# Mutating a nanobody against 6-carboxy-5,6,7,8-tetrahydropterin synthase

The target is bacterial 6-carboxy-5,6,7,8-tetrahydropterin synthase.

Target sequence: MLLRKEFTFDAAHNLVEYHGKCERLHGHTYKLAVTLKGIPDKEGMIIDFCEVSSLVREKVVSKLDHAYLNDIVPQPTAEYIARWVWEQVEEPLRRPNCTLWSVEVWETATSCAVLTAEDFDRA

Starting nanobody, numbered sequentially along the chain: QLQLVESGGGLVQAGGSMRLSCAASGSIDLNYMGWHRQAPGKQRELVAAIRLFTTKYDDSVKGRFTISRDNTKNTVYLQMNSLKVEDTAVYYCARLRYSTGEAAYWGQGTQVTVSS

Predicted complex (target, then binder):
Amino acid sequence: MLLRKEFTFDAAHNLVEYHGKCERLHGHTYKLAVTLKGIPDKEGMIIDFCEVSSLVREKVVSKLDHAYLNDIVPQPTAEYIARWVWEQVEEPLRRPNCTLWSVEVWETATSCAVLTAEDFDRA
Amino acid sequence: QLQLVESGGGLVQAGGSMRLSCAASGSIDLNYMGWHRQAPGKQRELVAAIRLFTTKYDDSVKGRFTISRDNTKNTVYLQMNSLKVEDTAVYYCARLRYSTGEAAYWGQGTQVTVSS
């Protein structure tokens, strides 16, 4: 069973494109989705949503919101932001009955990066 | 799978420094990599690990050892300073499972011997 919690934050970045064209500040309202996979415990919960919200807000949103992402995530593409988020929350969210399944980072309403641990463990 | 080849081991006096290298046969950019060690008669244990943005160290080596990576050379390094006799072991480069942090596979290892 999957459990999904969504967050938003506003942040800016500069990306150096391969041809040196990007020197401008780009701002986005990001959507973040954190998905856990697990089996409900004896109380019928995979994990408490309040606990997920508190951990993700402390470890991720409080640091990225209203931030210049280049100071936090080198080369802050949606893909690398997703990796950075995973690395912040994977261990804090781990339980005997659930593990982190995916991190989604949306730069726009229609464009996202989706990271799953299974994709990386196959290499 | 990546082929992992460790180098840089040898004999060093206590208090000395040494750098280990792990050359990978392909890209390490998206990989969770680490160093384990095995002392004589002991189990292999994690020493240090590196993801893209974060590092992790065993408490016994914090402040003395530094893990790093060079993605352009597909190489992981372990800088070992203030070496102690207790650091004597075979050191293994490993690919770690991203989901669990457990070693998926290892190189052949390199011997580090710290003399008093």
């Amino acid at each position: 069973m999957l459990l999904r919690k969504e967050f938003t934050f506003d942040a800016a970045h500069n990306l150096v494109e391969y041809h040196g064209k990007c020197e401008r500040l780009h701002g986005h309202t990001y959507k973040l989705a954190v998905t856990l996979k697990g089996i409900p415990d004896k109380e019928g919960m995979i994990i408490d949503f309040c606990e997920v919200s508190s951990l993700v807000r402390e470890k991720v949103v409080s640091k990225l919101d209203h931030a210049y992402l280049n100071d936090i995530v080198p080369q802050p593409t949606a893909e690398y932001i997703a990796r950075w988020v995973w690395e912040q929350v994977e261990e804090p969210l781990r339980r005997p009955n659930c593990t982190l399944w995916s991190v989604e980072v949306w730069e726009t309403a229609t464009s996202c990066a989706v990271l799953t641990a299974e994709d990386f463990d196959r290499a | 799978q990546l082929q992992l080849v460790e180098s840089g081991g040898g004999l060093v006096q206590a208090g000395g420094s040494m750098r280990l290298s792990c050359a990978a046969s392909g890209s390490i950019d998206l990989n969770y990599m680490g160093w384990h060690r095995q002392a004589p008669g002991k189990q292999r244990e994690l020493v240090a690990a590196i993801r893209l943005f974060t590092t992790k160290y065993d408490d016994s080596v914090k402040g003395r050892f530094t893990i790093s990576r060079d993605n352009t050379k597909n190489t992981v390094y372990l800088q070992m300073n203030s070496l102690k006799v207790e650091d004597t072991a075979v050191y293994y480069c490993a690919r770690l499972r991203y989901s669990t942090g457990e070693a998926a596979y290892w190189g052949q290892g390199t011997q580090v011997t710290v003399s008093s």

All structures and outcomes here are computed predictions, untested by experiment.

## Design 1: I to F at position 28, T to G at position 54, Y to L at position 98

Predicted binding after these mutations is about unchanged, so the starting design remains the running best.

Position 28, in CDR1, makes no lasting contact with either side chain. In CDR2, T54 hydrogen bonds to target E87 through its backbone and side chain, whereas glycine only grazes that residue. In CDR3, Y98 packs against target W86 and F120 and bonds to E87 and D121. Leucine instead lies against target R83 and F120, with a backbone hydrogen bond to W86. Gains and losses may cancel, but the effects cannot be separated.

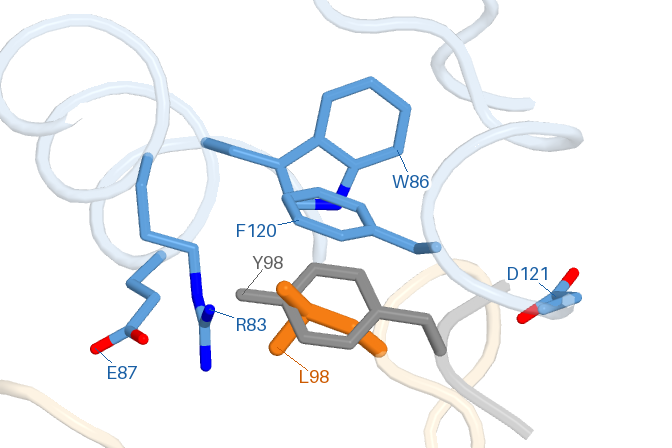
Y to L at position 98, with the old side chain gray, the new one orange, and target R83, W86, E87, F120 and D121 blue. The close-ups each come from a single predicted structure, whose polar contacts are dashed; some don't hold up in repeat predictions, and the text doesn't count them.

## Design 2: D to M at position 29, L to D at position 30, F to I at position 53

Given these mutations, modelled binding drops, and none is kept.

In the running best, D29 has no stable contact, L30 rests on target R83, and F53 sits among target V73, P74, Y80, R83, W84 and E87. The variant cannot be placed reliably, so its contacts are unknown. Isoleucine may fill this partly aromatic patch less well than a flat ring, though either CDR1 mutation could share the blame.

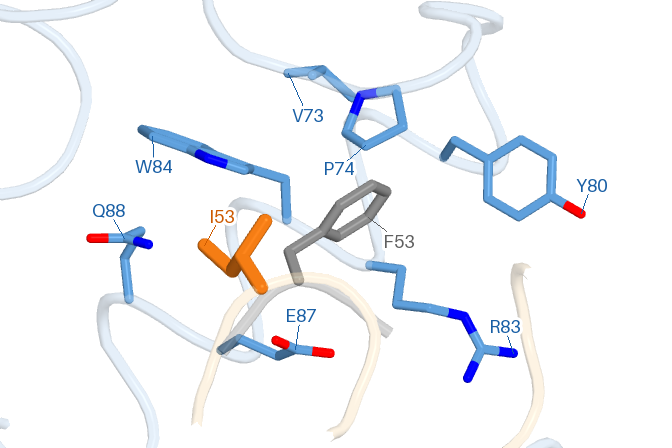
F to I at position 53, with target V73, P74, Y80, R83, W84 and E87.

## Design 3: I to Y at position 28

The predicted outcome is a gain in binding, and this design becomes the running best.

Where I28 had no regular partner, tyrosine reaches A123 at the end of the target chain. Other contacts shift too. Binder Y32 gains a hydrogen bond to target E87, and Y98 gains packing with target L115 while losing its backbone bond to D121. Binder R51 gives up a salt bridge with target E90 but escapes the like charge of R94. The benefit may come from this wider resettling as much as from the ring itself.

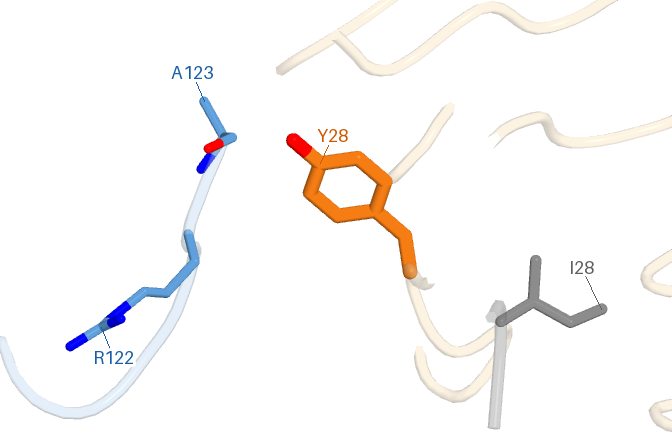
I to Y at position 28, with the old binder overlaid on the new pose beside target R122 and A123.

## Design 4: T to G at position 100

The computed affinity with this mutation trails that of the running best, so threonine stays.

The backbone of T100 hydrogen bonds to target R94. Glycine holds no lasting contact here, and nearby binder Y98 loses its packing with target L115. Glycine allows a backbone more freedom, which in this sequence may loosen CDR3.

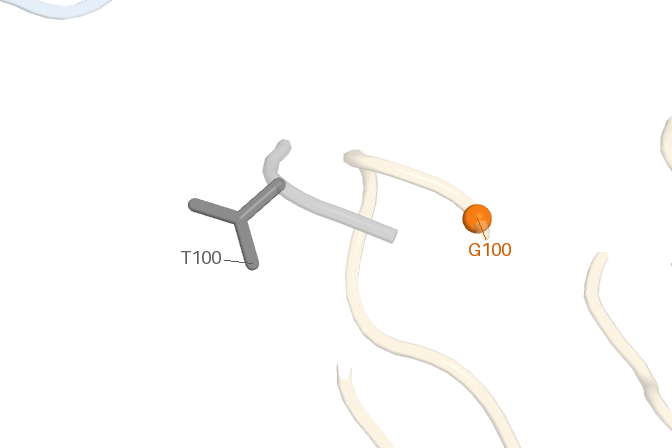
T to G at position 100, with the old binder overlaid on the new pose and no target residue near enough to draw.

## Design 5: L to W at position 30, R to L at position 97, Y to L at position 98

Predicted target engagement is comparable to the running best, which stays in place.

L30 has no stable contact in the running best, while tryptophan reaches target Y80 and F120 and bonds through its backbone to R83. At position 97, a salt bridge with target D121 becomes simple packing. L98 keeps tyrosine's contacts with target W86, L115 and F120 but has no hydroxyl for the backbone of T116. Binder Y32 also loses its bond to target E87. New contacts plausibly offset the lost polar ones.

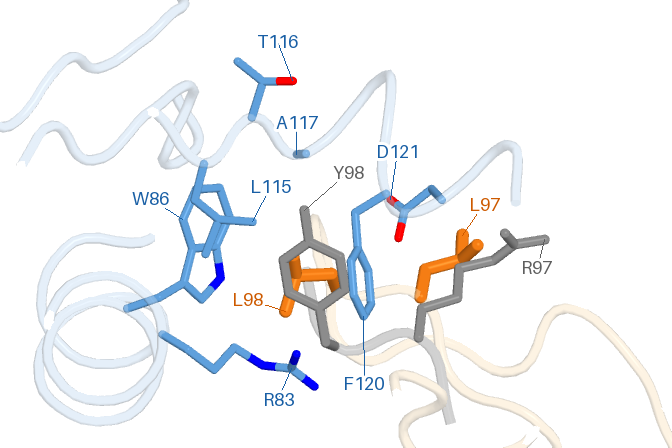
Y to L at position 98 and R to L at position 97, with target R83, W86, L115, T116, F120 and D121.

## Design 6: T to G at position 54

Binding after this mutation is predicted to be reduced, and it is set aside.

Tested alone, glycine again gives up the backbone and side-chain hydrogen bonds to target E87 and hardly meets it. A new bond from binder S99 to target D121 apparently does not compensate. Threonine probably helps by offering the carboxylate a hydroxyl while steadying the CDR2 backbone.

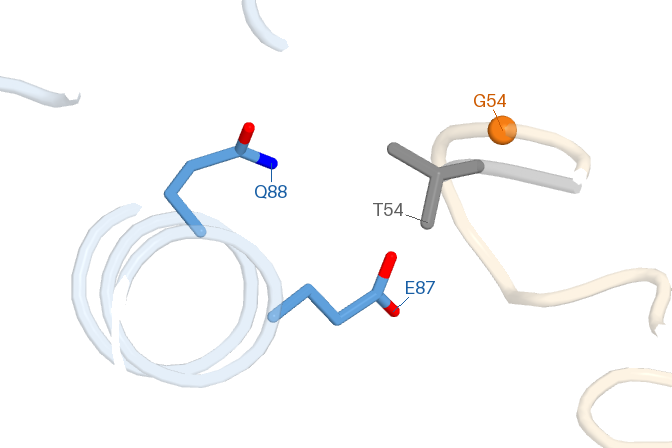
T to G at position 54, with target E87 and Q88.

## Design 7: R to D at position 51

With this mutation, modelled binding drops sharply, and arginine is retained.

R51 lies against target E87, on a helix that also carries E90 and E91. The variant has no dependable pose. A reasonable inference is that replacing a long positive side chain with a short negative one causes repulsion from this acidic surface.

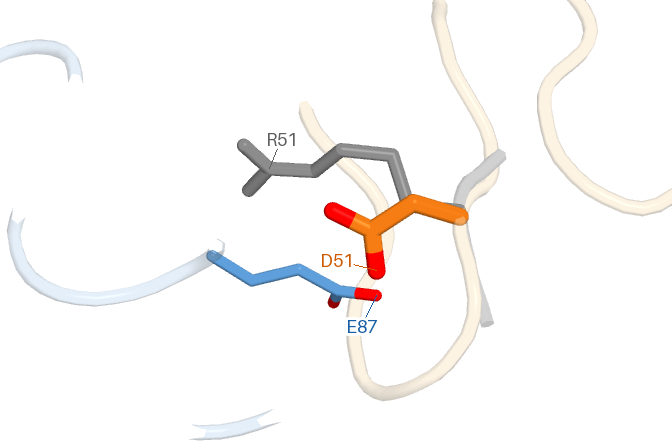
R to D at position 51, with the variant overlaid on the earlier pose beside target E87.

## Design 8: Y to V at position 98

The computed outcome is a loss of binding, so the running best stands.

Y98 packs against target W86, L115, D119 and F120 and hydrogen bonds with W86 and T116. Of these, valine keeps only the F120 packing. It is hydrophobic, but probably too short to span the space between the target's helix and strand.

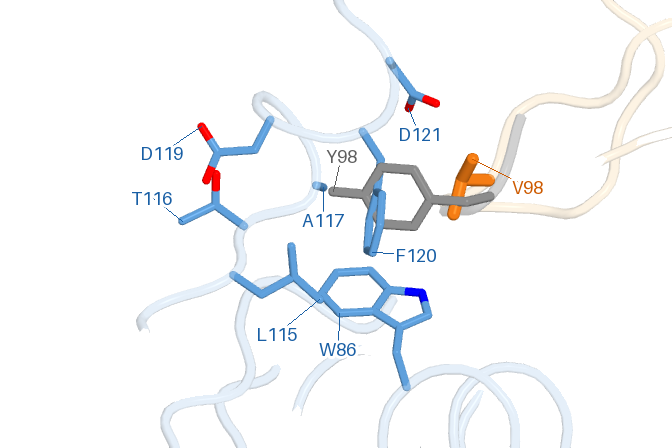
Y to V at position 98, with target W86, L115, T116, D119 and F120.

## Design 9: F to R at position 53

The expected affinity falls far behind that of the running best, and phenylalanine stays.

F53 nestles against target V73, P74, Y80 and W84, with R83 and E87 alongside. No reliable placement emerges for the arginine variant. Burying a charge in this largely nonpolar patch is likely costly, especially beside the positive target R83. Unlike design 2, this design isolates position 53.

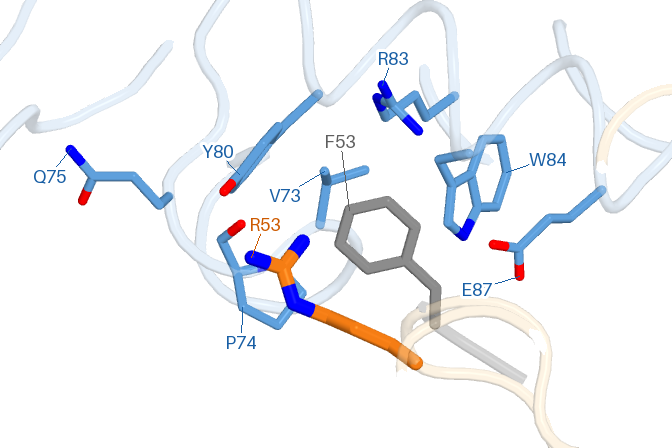
F to R at position 53, with the variant overlaid on the earlier pose among target V73, P74, Y80, R83, W84 and E87.

## Design 10: R to H at position 51

Predicted target engagement is reduced relative to the running best, so histidine is dropped.

Histidine still touches target E87, as arginine does, but binder Y32 loses its bond to that residue and Y98 parts from target L115. Histidine is shorter and mostly neutral. Together with the larger loss for aspartate, this suggests a preference for positive charge here.

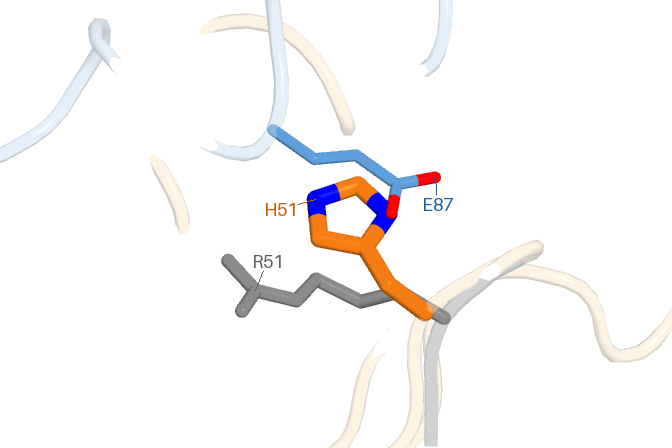
R to H at position 51, with target E87.

## Design 11: L to F at position 96

Modelled binding after this mutation is reduced, and leucine remains.

Neither side chain at this CDR3 position contacts the target consistently, so direct contacts do not explain the result. The larger ring may disturb its neighbours: binder Y98 leaves target L115 and engages E87, while binder Y32 loses its bond to that glutamate.

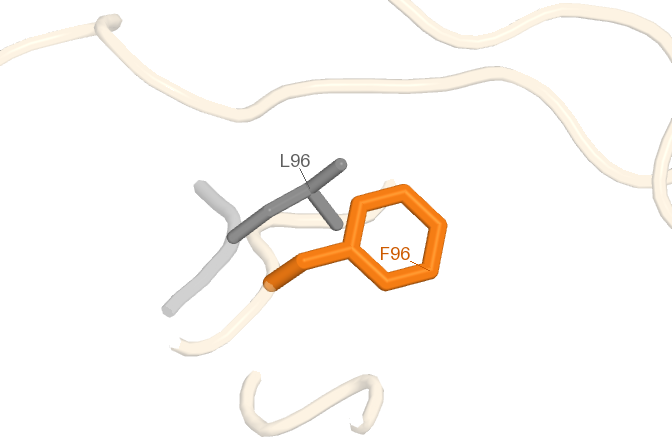
L to F at position 96, with no target residue near enough to draw.

## Design 12: Y to H at position 98

Given this mutation, predicted binding stays level, and the running best keeps tyrosine.

Histidine gives up tyrosine's contacts with target W86, L115 and T116. It instead packs against F120 and A123 in the target's terminal loop and hydrogen bonds with F120 and D121. Binder S99 adds bonds to target D121. Unlike valine, this polar ring seems to find enough alternative contacts to break even.

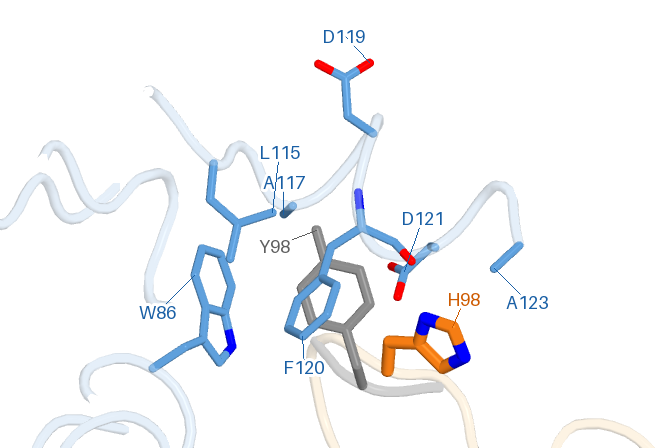
Y to H at position 98, with target W86, L115, F120, D121 and A123.

## Design 13: T to N at position 54

The predicted outcome is a loss of binding, and asparagine is not carried forward.

Asparagine makes the same kinds of hydrogen bond to target E87 as threonine, so the contacts leave the loss unexplained. Threonine's branched shape may support the loop better than either asparagine or glycine.

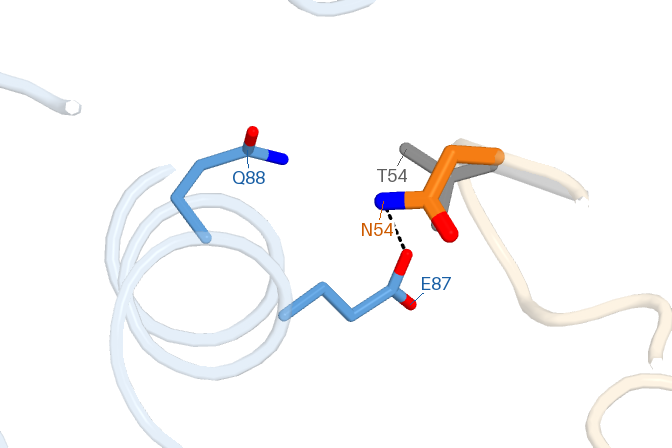
T to N at position 54, with target E87 and Q88.

## Design 14: L to W at position 30, Y to S at position 32, Y to L at position 98

The computed affinity exceeds that of the running best, and all three mutations are carried forward alongside Y28.

W30 replaces a disengaged leucine, packing against target E79, Y80, R83 and F120 with a backbone bond to R83. Position 32 switches its hydrogen bond from target E87 to R83. L98 loses tyrosine's bond to target T116, but packs against R83, W86, A117 and F120 and makes backbone bonds to W86 and D121. Binder R95 also gains bonds to the target backbone at F120 and R122.

Design 5 contained W30 and L98 without a predicted gain. The small S32 may make room for them, or keeping binder R97 may matter, and these designs do not distinguish the two.

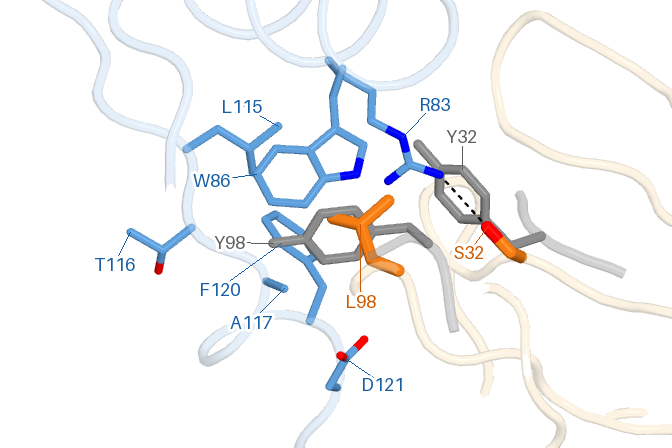
Y to L at position 98 and Y to S at position 32, with target R83, W86, T116, A117, F120 and D121.

## Design 15: W to N at position 30

Modelled target engagement is reduced relative to the new running best, so tryptophan stays.

Asparagine retains none of tryptophan's contacts with the target helix or F120. Binder S32 also loses target R83, and binder L52 loses target Y80. A small polar side chain apparently cannot bridge the helix and terminal loop as the broad indole ring does.

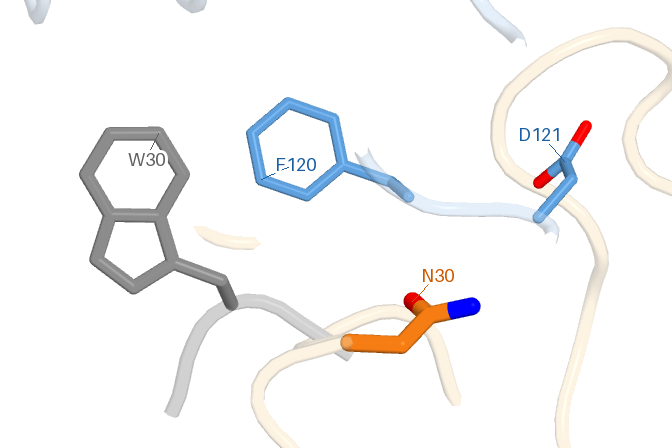
W to N at position 30, with the old binder overlaid on the new pose beside target F120 and D121.

## Design 16: W to L at position 30

Predicted binding after this reversion is reduced, and the running best is unchanged.

Leucine also fails to hold the surface that tryptophan covers, and binder S32 and L52 lose the same contacts as with asparagine. Hydrophobicity alone therefore seems insufficient. The reversion isolates a contribution from W30 in this background, probably owed to its size and flat shape.

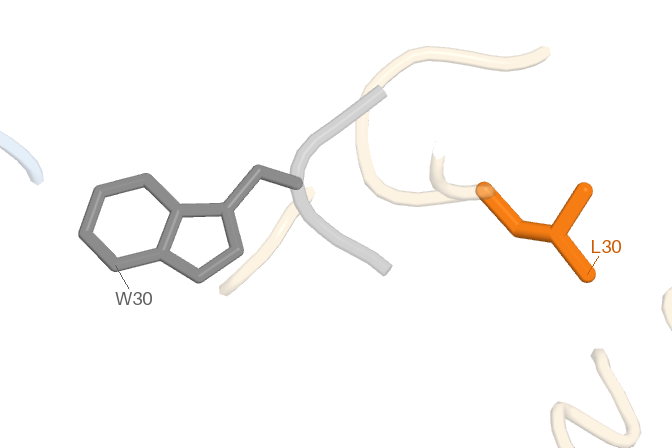
W to L at position 30, with the old binder overlaid on the new pose and no target residue near enough to draw.

## Design 17: T to G at position 100

Given this mutation, modelled binding rises, making this design the running best.

Glycine keeps threonine's backbone hydrogen bond to target R94 and adds one to E90. Binder N31 gains a bond to the backbone of target F120, L98 trades target F120 for D119, and S99 releases target D121.

The same mutation lowered predicted binding in design 4. With W30, S32 and L98 present, glycine's flexibility may let CDR3 settle against the target helix. A mutation's effect can thus reverse when its surroundings change.

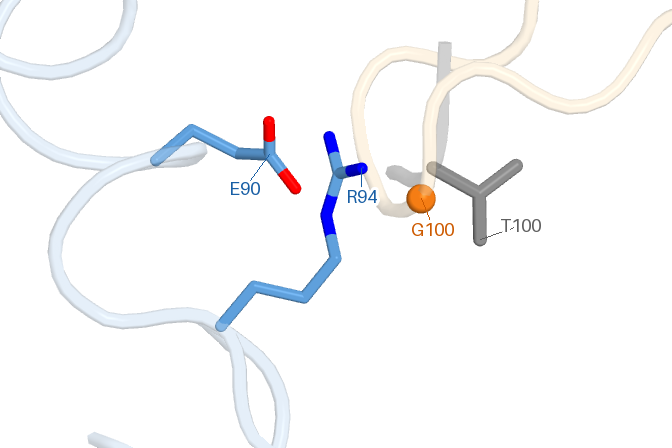
T to G at position 100, with target E90 and R94.

## The final design

Design 17 is the best overall and is predicted to bind far better than the start. It carries I to Y at position 28, L to W at position 30, Y to S at position 32, Y to L at position 98 and T to G at position 100.

Final sequence: QLQLVESGGGLVQAGGSMRLSCAASGSYDWNSMGWHRQAPGKQRELVAAIRLFTTKYDDSVKGRFTISRDNTKNTVYLQMNSLKVEDTAVYYCARLRLSGGEAAYWGQGTQVTVSS

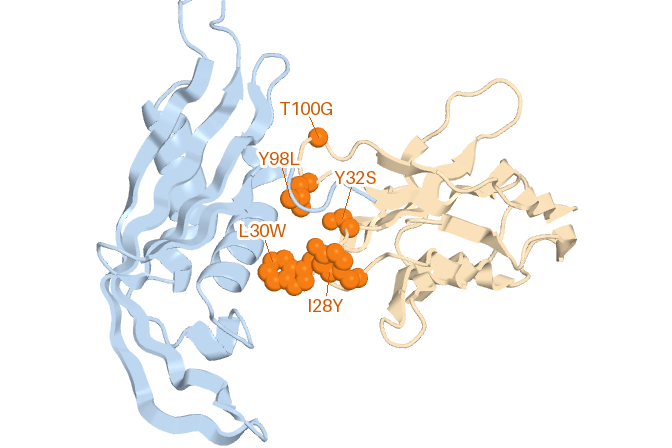
The whole final complex, with the target pale blue, the binder pale orange and side chains that differ from the start as orange spheres.

## What this target wants from a binder

The predictions favor a binder that grips both the target helix from E79 to E91 and the terminal loop around F120. In CDR2, they favor an aromatic F53 against target Y80 and W84, with a positive R51 and a hydrogen-bonding T54 at target E87. In CDR1, they favor Y28 near the terminal loop and a large W30 bridging that loop and the helix. The small S32 bonds to target R83, though it is never tested alone.

In CDR3, position 98 appears to need enough reach to engage target W86, as leucine and tyrosine do, or alternative polar contacts, as histidine finds. Glycine at position 100 is favored only in the design carrying W30, S32 and L98.

The predictions disfavor aspartate at binder position 51 and arginine at 53 most strongly. They also argue against histidine at 51, glycine or asparagine at 54, phenylalanine at 96, valine at 98, and shrinking W30 to leucine or asparagine.